User: The target is a DUF2188 domain-containing protein from the Azotobacter group.

Target sequence: MAKTEEYDMAIWSITFNKDGNTVKMVTESAAKPSVEEASRKVLELARREGFERRDNGGGNGAKEPALQLFERYGITLSGILKTG

Starting antibody Fv, with heavy (HC) and light (LC) chains each numbered sequentially: VH: EVQLVESGGGLVQPGGSLKLSCAASGFTFSKSIMNWVRQAPGKGLEWVARIYSKSYDYDTYYADSVKDRFTISRDDSKNTAYLQMNNLKTEDTAVYYCARFAQPTEDLSSYWGQGTLVTVSS VL: QTVVTQEPSLTVSPGGTVTLTCGSSTGDVGSVNFANWVQQKPGQAPRGLIGSTDYRVSGTPARFSGSLLGGKAALTLSGVQPEDEAEYYCLLQGDSVGVFGGGTKLTVL

In silico complex, binder last:
Amino acid sequence: MAKTEEYDMAIWSITFNKDGNTVKMVTESAAKPSVEEASRKVLELARREGFERRDNGGGNGAKEPALQLFERYGITLSGILKTG
Amino acid sequence: EVQLVESGGGLVQPGGSLKLSCAASGFTFSKSIMNWVRQAPGKGLEWVARIYSKSYDYDTYYADSVKDRFTISRDDSKNTAYLQMNNLKTEDTAVYYCARFAQPTEDLSSYWGQGTLVTVSS
Amino acid sequence: QTVVTQEPSLTVSPGGTVTLTCGSSTGDVGSVNFANWVQQKPGQAPRGLIGSTDYRVSGTPARFSGSLLGGKAALTLSGVQPEDEAEYYCLLQGDSVGVFGGGTKLTVL
Repeated sequence: MAKTEEYDMAIWSITFNKDGNTVKMVTESAAKPSVEEASRKVLELARREGFERRDNGGGNGAKEPALQLFERYGITLSGILKTG
Repeated sequence: EVQLVESGGGLVQPGGSLKLSCAASGFTFSKSIMNWVRQAPGKGLEWVARIYSKSYDYDTYYADSVKDRFTISRDDSKNTAYLQMNNLKTEDTAVYYCARFAQPTEDLSSYWGQGTLVTVSS
Repeated sequence: QTVVTQEPSLTVSPGGTVTLTCGSSTGDVGSVNFANWVQQKPGQAPRGLIGSTDYRVSGTPARFSGSLLGGKAALTLSGVQPEDEAEYYCLLQGDSVGVFGGGTKLTVL
């Protein structure tokens, strides 16, 4: 790399659907989070906030974070937007 | 109306034990994560312990300062959280609050009790 | 041992704008932590203001906003009122435990 890019952090809004409602969280990242990265952050939020889990407590069988969100919580990502 | 009411504080000697209760009303206690937070006289807030709901198998977490001495528990049929404090030390002297922290939903808010004073002194 | 750092005190004039920050010794806040902001006035129990970094608690006045700022959590008060004089605590909830900052005493002069 020819330039110092390590300090160009941006604020990203990750939106998702839960129980028929749109919810969002913010995170700081230099690049737009991938679906995988955003999904992992939403999984962390869901646990920290104690979101109600679906029956069986599953998700250990699913490896992809987006699928875990759906199986564990019924959550689907709906957007990743730069907001600052 | 939401209420969190702590009880069970008092004066105890070092090495003693005390059990605090937090009676909850006005919200769905059984689905909430419950926390204990303490504040020593003239000092800031210190997070003490957290207990998850039944859907998380009532998982518990503790600050290092109290680990292995304090036990958080709950009884959802009584809408009550508990803090069993063993082997108490003078540095455990504080007002103990129970709390439900804010969640990212428009239907919920943060709730704090008024606290119960625990004094550990010879 | 995680240390959460806040400005010990800040002063702002009524109607002014002030930003309180909250940093972690273990890394950037927005990467691994979710911030809560708690207000406490003398002789009173704490009151939650902001959860999950930028989510305003029901009943929190609109002049309070939470955000991320350069790897820290931030609480911004715009149009500060005399009744905002209080101590403000940041709680960072990372892996399994929470850690409070030392608190910021906000003086409104």

Reply: Every structure and shift in binding here is computed from modelled interfaces, not measured.

User: What does HC p.Tyr56Phe do?

Reply: It is predicted to weaken binding greatly. In CDR-H2, HC Tyr56 lies against target Arg47, Gly50, Phe51 and Arg53, and hydrogen-bonds to Tyr73 and the backbone of Ala46 and Phe51. Phenylalanine keeps the ring but yields no reliable pose, suggesting that the hydroxyl helps anchor the complex.

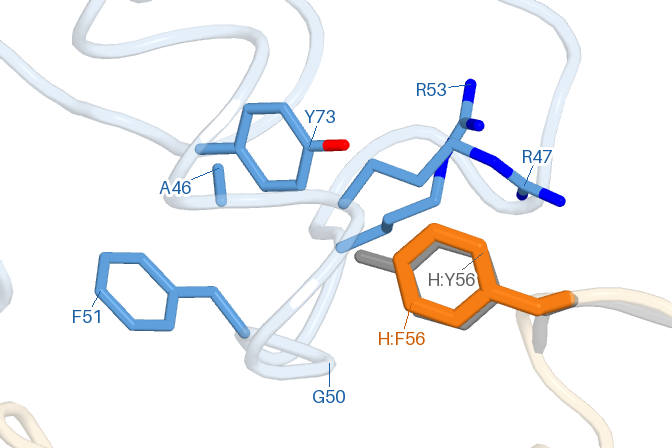
HC p.Tyr56Phe, with the old side chain gray, the new one orange, and target residues including Ala46, Phe51 and Tyr73 blue. Dashes in these pictures mark polar contacts in a single prediction; a bond that most other predictions lack is treated as absent in the text.

User: And HC p.Lys31Trp?

Reply: The modelled interaction gets weaker. HC Lys31 in CDR-H1 rests against target Glu52 and forms a salt bridge with it. Tryptophan preserves the contact but cannot pair with the charge, which probably explains the loss.

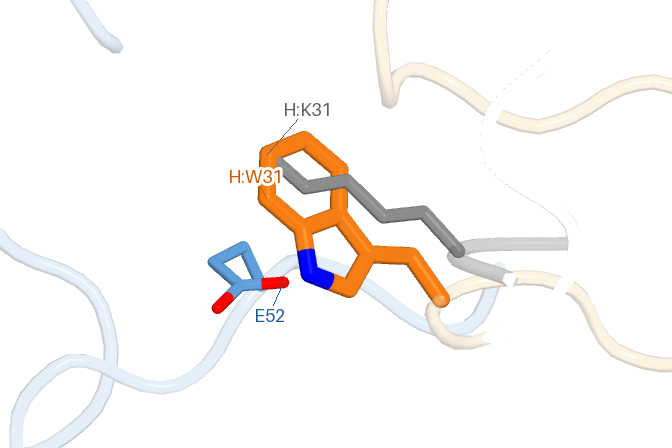
HC p.Lys31Trp beside target Glu52.

User: How does LC p.Asp95Glu fare?

Reply: Predicted binding is essentially unchanged. LC Asp95 in CDR-L3 forms a salt bridge with target Arg48, whereas the longer glutamate only grazes it. A backbone hydrogen bond from LC Gly70 to target Glu28 also disappears, so neither link seems essential. The starting design remains the reference.

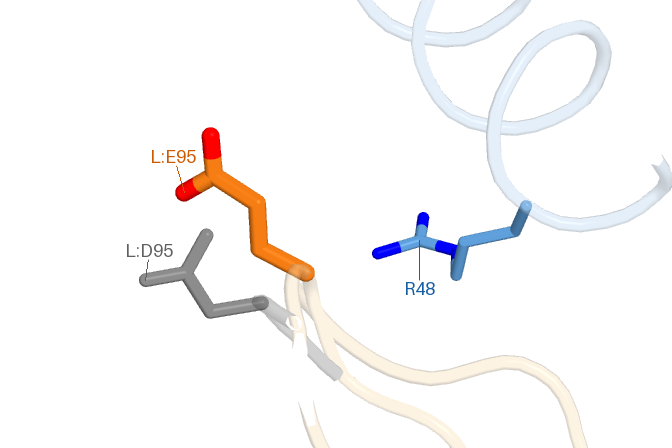
LC p.Asp95Glu beside target Arg48.

User: What about HC p.Ser55Gly + HC p.Tyr56Phe + LC p.Phe34Glu?

Reply: This design is expected to be a much weaker binder. Its placement on the target is uncertain. HC Ser55 only brushes target Arg53, but LC Phe34 covers target Met25, Leu45 and Arg48, a partly hydrophobic patch that may suit glutamate poorly. Losing the HC Tyr56 hydroxyl is very damaging by itself, so the other changes cannot be judged.

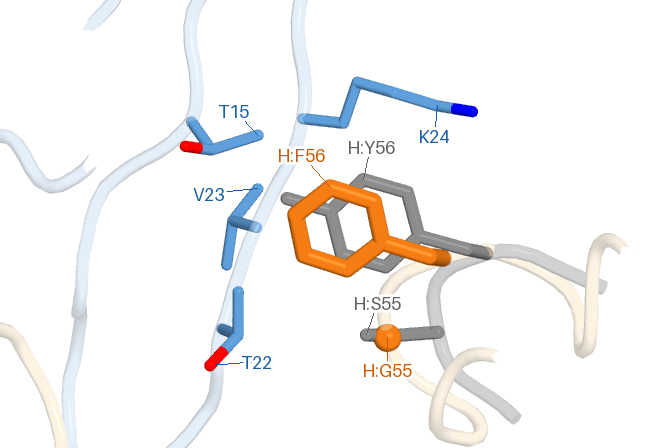
HC p.Tyr56Phe + HC p.Ser55Gly, with the old binder laid onto the new pose, near target Thr15, Thr22, Val23 and Lys24.

User: What happens with HC p.Ile33Asp + HC p.Ser55Glu + HC p.Ala102Arg?

Reply: The modelled interface deteriorates sharply. In the reference, HC Ile33 sits against target Glu49 and Gly50, while HC Ser55 and HC Ala102 skim target Arg53 and Glu49, respectively. An aspartate near Glu49 could be repelled, but with no dependable pose and several changes together, the cause stays open.

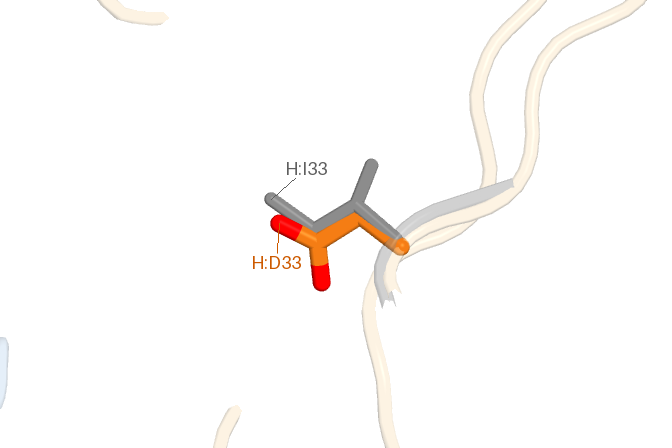
HC p.Ile33Asp, with the old binder laid onto the new pose and no target residue close enough to draw.

User: And HC p.Tyr56Leu?

Reply: It is predicted to diminish binding severely. Leucine lacks both the flat ring that lies along target Arg47 and Gly50 and the hydroxyl available for hydrogen bonding. No trustworthy pose emerges, and as with phenylalanine, hydrophobic bulk appears insufficient here.

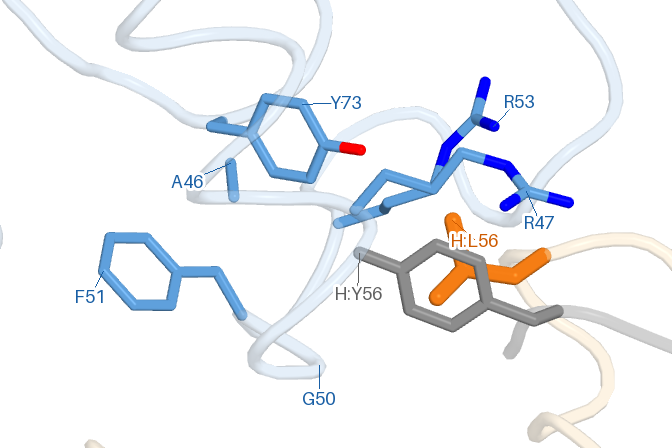
HC p.Tyr56Leu among target Ala46, Arg47, Gly50, Phe51, Arg53 and Tyr73.

User: What does LC p.Gly30Asp do?

Reply: The modelled interaction stays about as strong. LC Gly30 in CDR-L1 makes a backbone hydrogen bond to target Thr27, while aspartate merely brushes target Lys41. LC Leu68 loses target Ile11, but LC Val32 meets target Glu44 and the LC Gln93 backbone bonds to target Arg48. These shifts may cancel out, and the change is not kept.

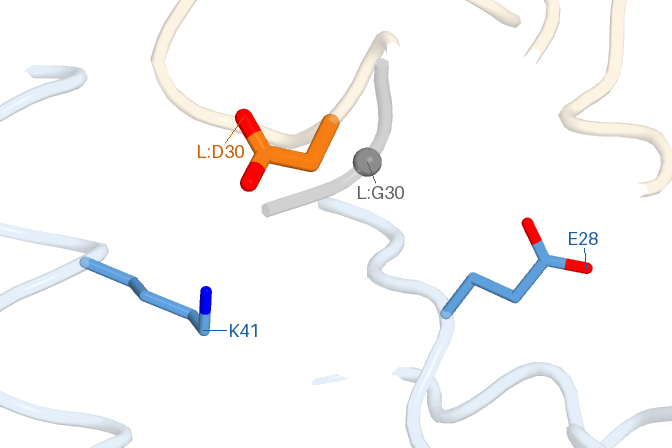
LC p.Gly30Asp near target Glu28 and Lys41.

User: How about HC p.Asp59Arg?

Reply: This change is predicted to weaken binding drastically. HC Asp59 in CDR-H2 forms a salt bridge with target Arg47. Reversing its charge likely turns attraction into repulsion, although the new pose is too uncertain to show this.

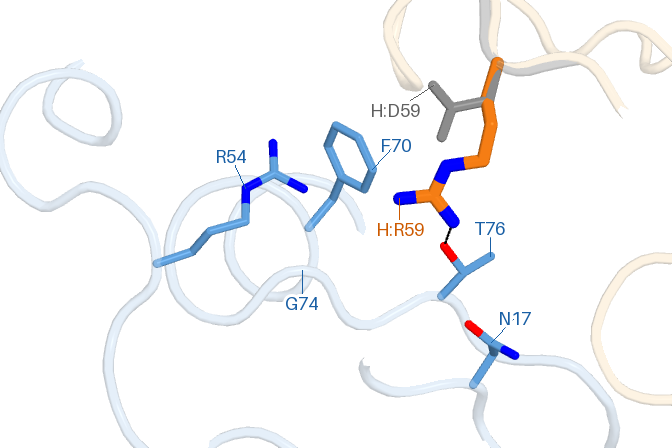
HC p.Asp59Arg, with the old binder laid onto the new pose, near target Asn17, Arg54, Phe70, Gly74 and Thr76.

User: And LC p.Asp54Ile?

Reply: It is predicted to strengthen binding. LC Asp54 in CDR-L2 contacts Val26 on a target strand, and isoleucine reaches Lys24 as well. A branched hydrocarbon plausibly fits the valine and the lysine's aliphatic stem better than a carboxylate does. Nearby, LC Gly30 gains a backbone hydrogen bond with target Glu28 as LC Gly70 loses one. This design becomes the reference.

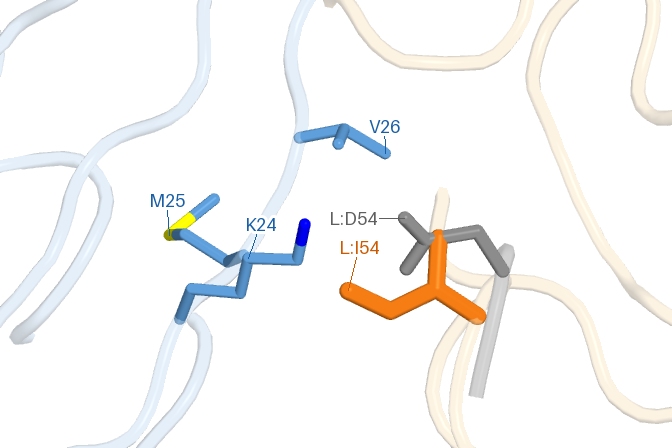
LC p.Asp54Ile beside target Lys24, Met25 and Val26.

User: What about LC p.Val32Leu?

Reply: The modelled interface improves. LC Val32 in CDR-L1 hardly reaches target Arg48, and leucine has no consistent target contact, so the benefit is probably indirect. HC Tyr52 gains a hydrogen bond to the target Arg48 backbone, and LC Asp28 no longer sits near the similarly charged target Glu28, though HC Pro104 loses its packing against target Glu49. The reference now carries both LC Leu32 and LC Ile54.

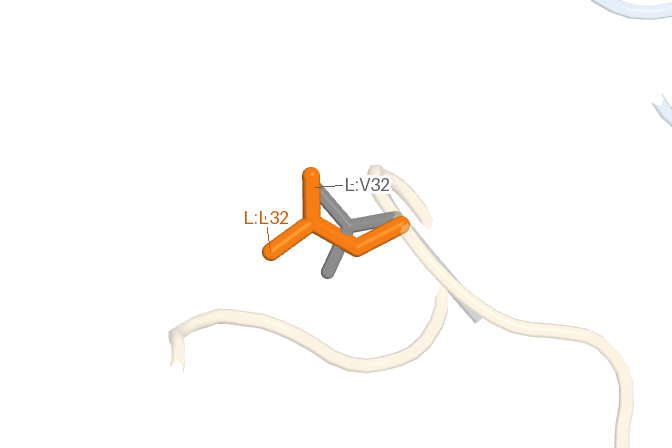
LC p.Val32Leu, with no target residue close enough to draw.

User: How does HC p.Pro104Trp + LC p.Ile54Gln + LC p.Gly94Asn fare?

Reply: The modelled interaction gets far weaker. HC Trp104 contacts target Glu49 where proline contacts Phe51, and LC Gln54 keeps target Val26 but loses Lys24. LC Asn94, like glycine, stays at the fringe of target Arg48, and also grazes Glu44. HC Tyr52 loses its bonds to the target backbone too. Poorer hydrophobic packing may contribute, but no single change can be blamed.

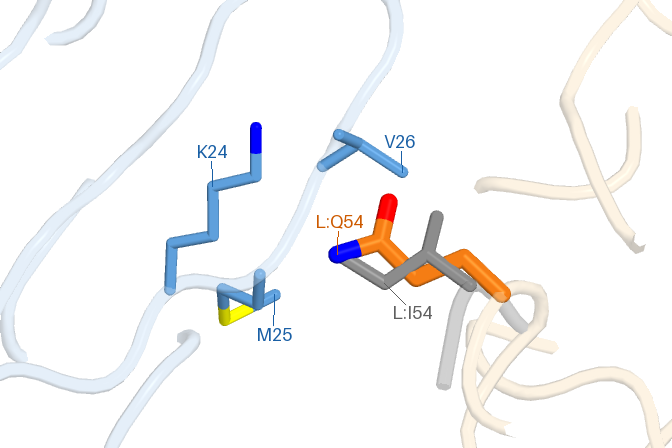
LC p.Ile54Gln beside target Lys24, Met25 and Val26.

User: What happens with HC p.Tyr56Arg?

Reply: The design is expected to be a far weaker binder. Arginine can donate hydrogen bonds, but it would put a positive charge where tyrosine lies against target Arg47 and Arg53. Its pose is unresolved, as with phenylalanine and leucine, suggesting that this site needs ring and hydroxyl together.

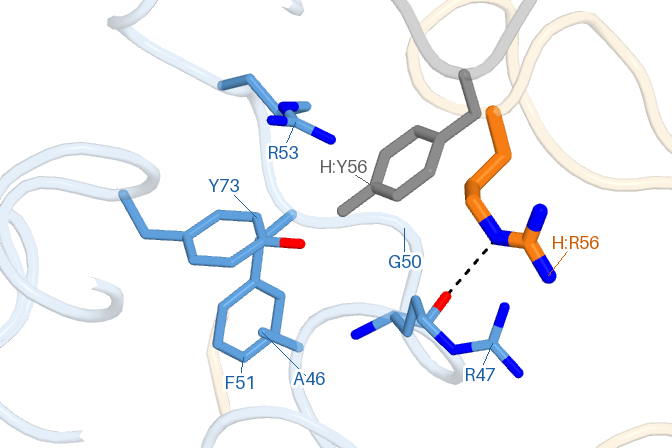
HC p.Tyr56Arg among target Ala46, Arg47, Gly50, Phe51, Arg53 and Tyr73.

User: And HC p.Thr105Leu?

Reply: It is predicted to diminish binding. At this CDR-H3 position, both threonine and leucine lie against target Lys18, Val23 and Phe51, so the direct contacts do not explain the result. HC Gln103 loses its packing with target Glu49 and Phe51 while HC Pro104 regains Glu49, hinting that the loop shifts to accommodate leucine.

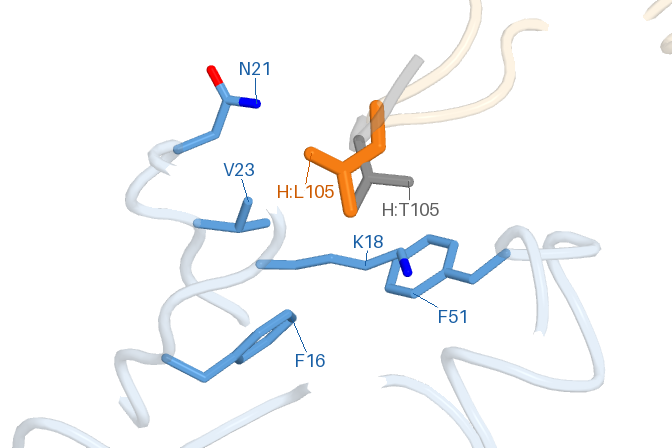
HC p.Thr105Leu near target Phe16, Lys18, Asn21, Val23 and Phe51.

User: What about LC p.Phe34Arg + LC p.Ile54Gln + LC p.Gln93Arg?

Reply: The modelled interface deteriorates greatly. In the reference, LC Phe34 covers target Met25, Glu44, Leu45 and Arg48, LC Ile54 meets target Lys24 and Val26, and the LC Gln93 backbone bonds to target Arg48. The design has no reliable pose. Lost hydrophobic surface and added positive charge near Arg48 are plausible causes that cannot be separated.

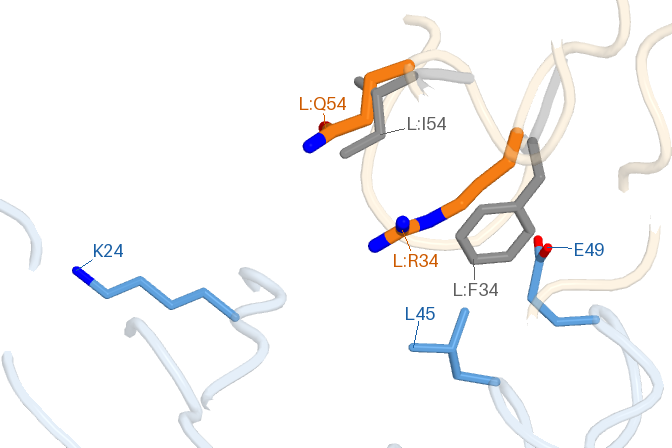
LC p.Phe34Arg + LC p.Ile54Gln, with the old binder laid onto the new pose, near target Lys24, Leu45 and Glu49.

User: What does HC p.Ser55Thr do?

Reply: It is predicted to weaken binding sharply. Serine has only a glancing contact with target Arg53, and threonine leaves the pose uncertain, so contacts offer little explanation. The added methyl branch might disturb the loop that positions HC Tyr56.

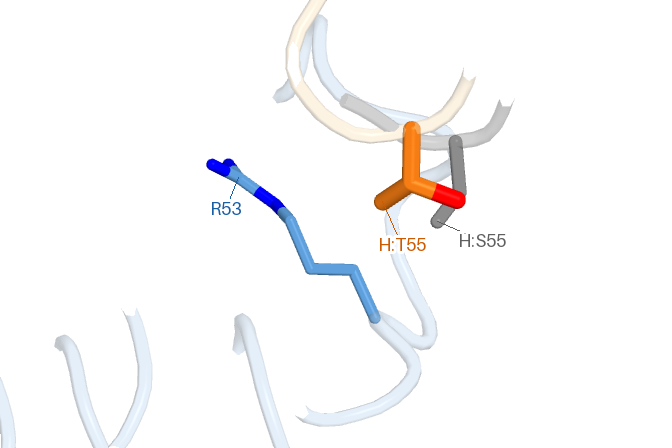
HC p.Ser55Thr beside target Arg53.

User: How about HC p.Ala102Pro + HC p.Pro104Ile + HC p.Thr105Leu?

Reply: Together they are predicted to boost binding greatly, and the design becomes the reference. HC Pro102, like alanine, only skims target Glu49. HC Ile104 keeps proline's contact with target Phe51 and adds packing and a backbone hydrogen bond to Glu49. HC Leu105 adds target Asn21 to threonine's Lys18, Val23 and Phe51. Elsewhere, HC Tyr52 loses its bonds to the target backbone, while HC Arg50 and HC Ser55 gain hydrogen bonds to target Arg48 and Arg53, respectively.

Since HC Leu105 alone is unfavorable, relocating the proline may reshape CDR-H3 so that the larger hydrophobic side chains fit. The credit belongs to the combination.

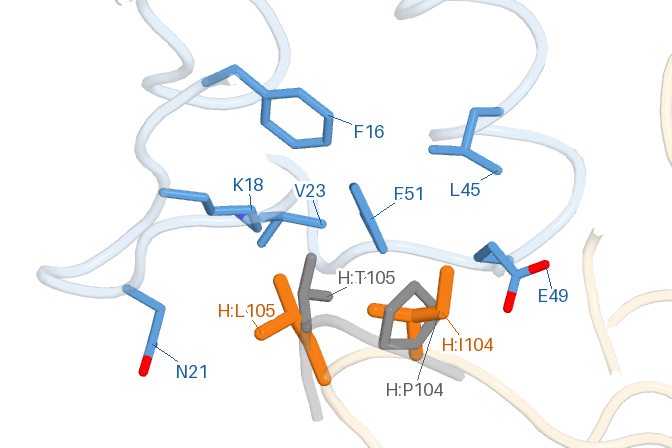
HC p.Thr105Leu + HC p.Pro104Ile among target residues including Lys18, Asn21, Val23, Glu49 and Phe51.

User: Which design is best overall?

Reply: The current reference, which is expected to be a much stronger binder than the start. It carries HC p.Ala102Pro + HC p.Pro104Ile + HC p.Thr105Leu + LC p.Val32Leu + LC p.Asp54Ile.

Final sequence: VH: EVQLVESGGGLVQPGGSLKLSCAASGFTFSKSIMNWVRQAPGKGLEWVARIYSKSYDYDTYYADSVKDRFTISRDDSKNTAYLQMNNLKTEDTAVYYCARFPQILEDLSSYWGQGTLVTVSS VL: QTVVTQEPSLTVSPGGTVTLTCGSSTGDVGSLNFANWVQQKPGQAPRGLIGSTIYRVSGTPARFSGSLLGGKAALTLSGVQPEDEAEYYCLLQGDSVGVFGGGTKLTVL

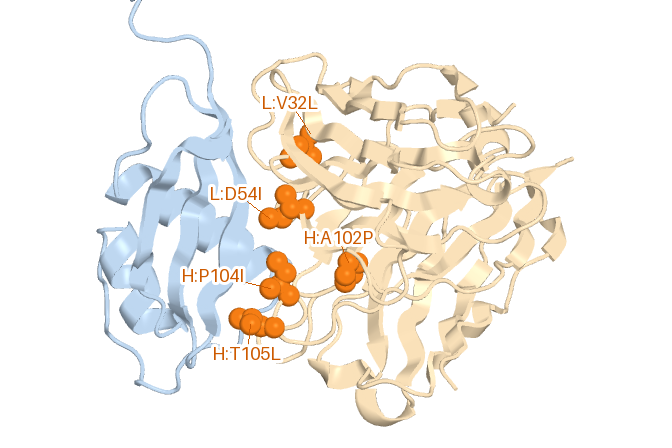
The whole final complex, with the target pale blue, the binder pale orange and side chains that differ from the start as orange spheres.

User: What does this target want from a binder?

Reply: Around target Arg47 and the loop following its helix, the predictions favor tyrosine at HC 56, for both packing and hydrogen bonds, aspartate at HC 59 for the salt bridge, and serine at HC 55.

Along the target's strands and at Phe51, they favor hydrophobic side chains: LC Ile54 against target Lys24 and Val26, and HC Ile104 and HC Leu105 around target Phe51, introduced together with HC Pro102. LC Leu32 seems to help indirectly. The aromatic LC Phe34 over target Met25 and Leu45 looks worth keeping, though it is never changed alone.

The predictions argue against replacing HC Tyr56, reversing the charge at HC 59, putting threonine at HC 55 or tryptophan at HC 31, and adding HC Leu105 without the accompanying loop changes.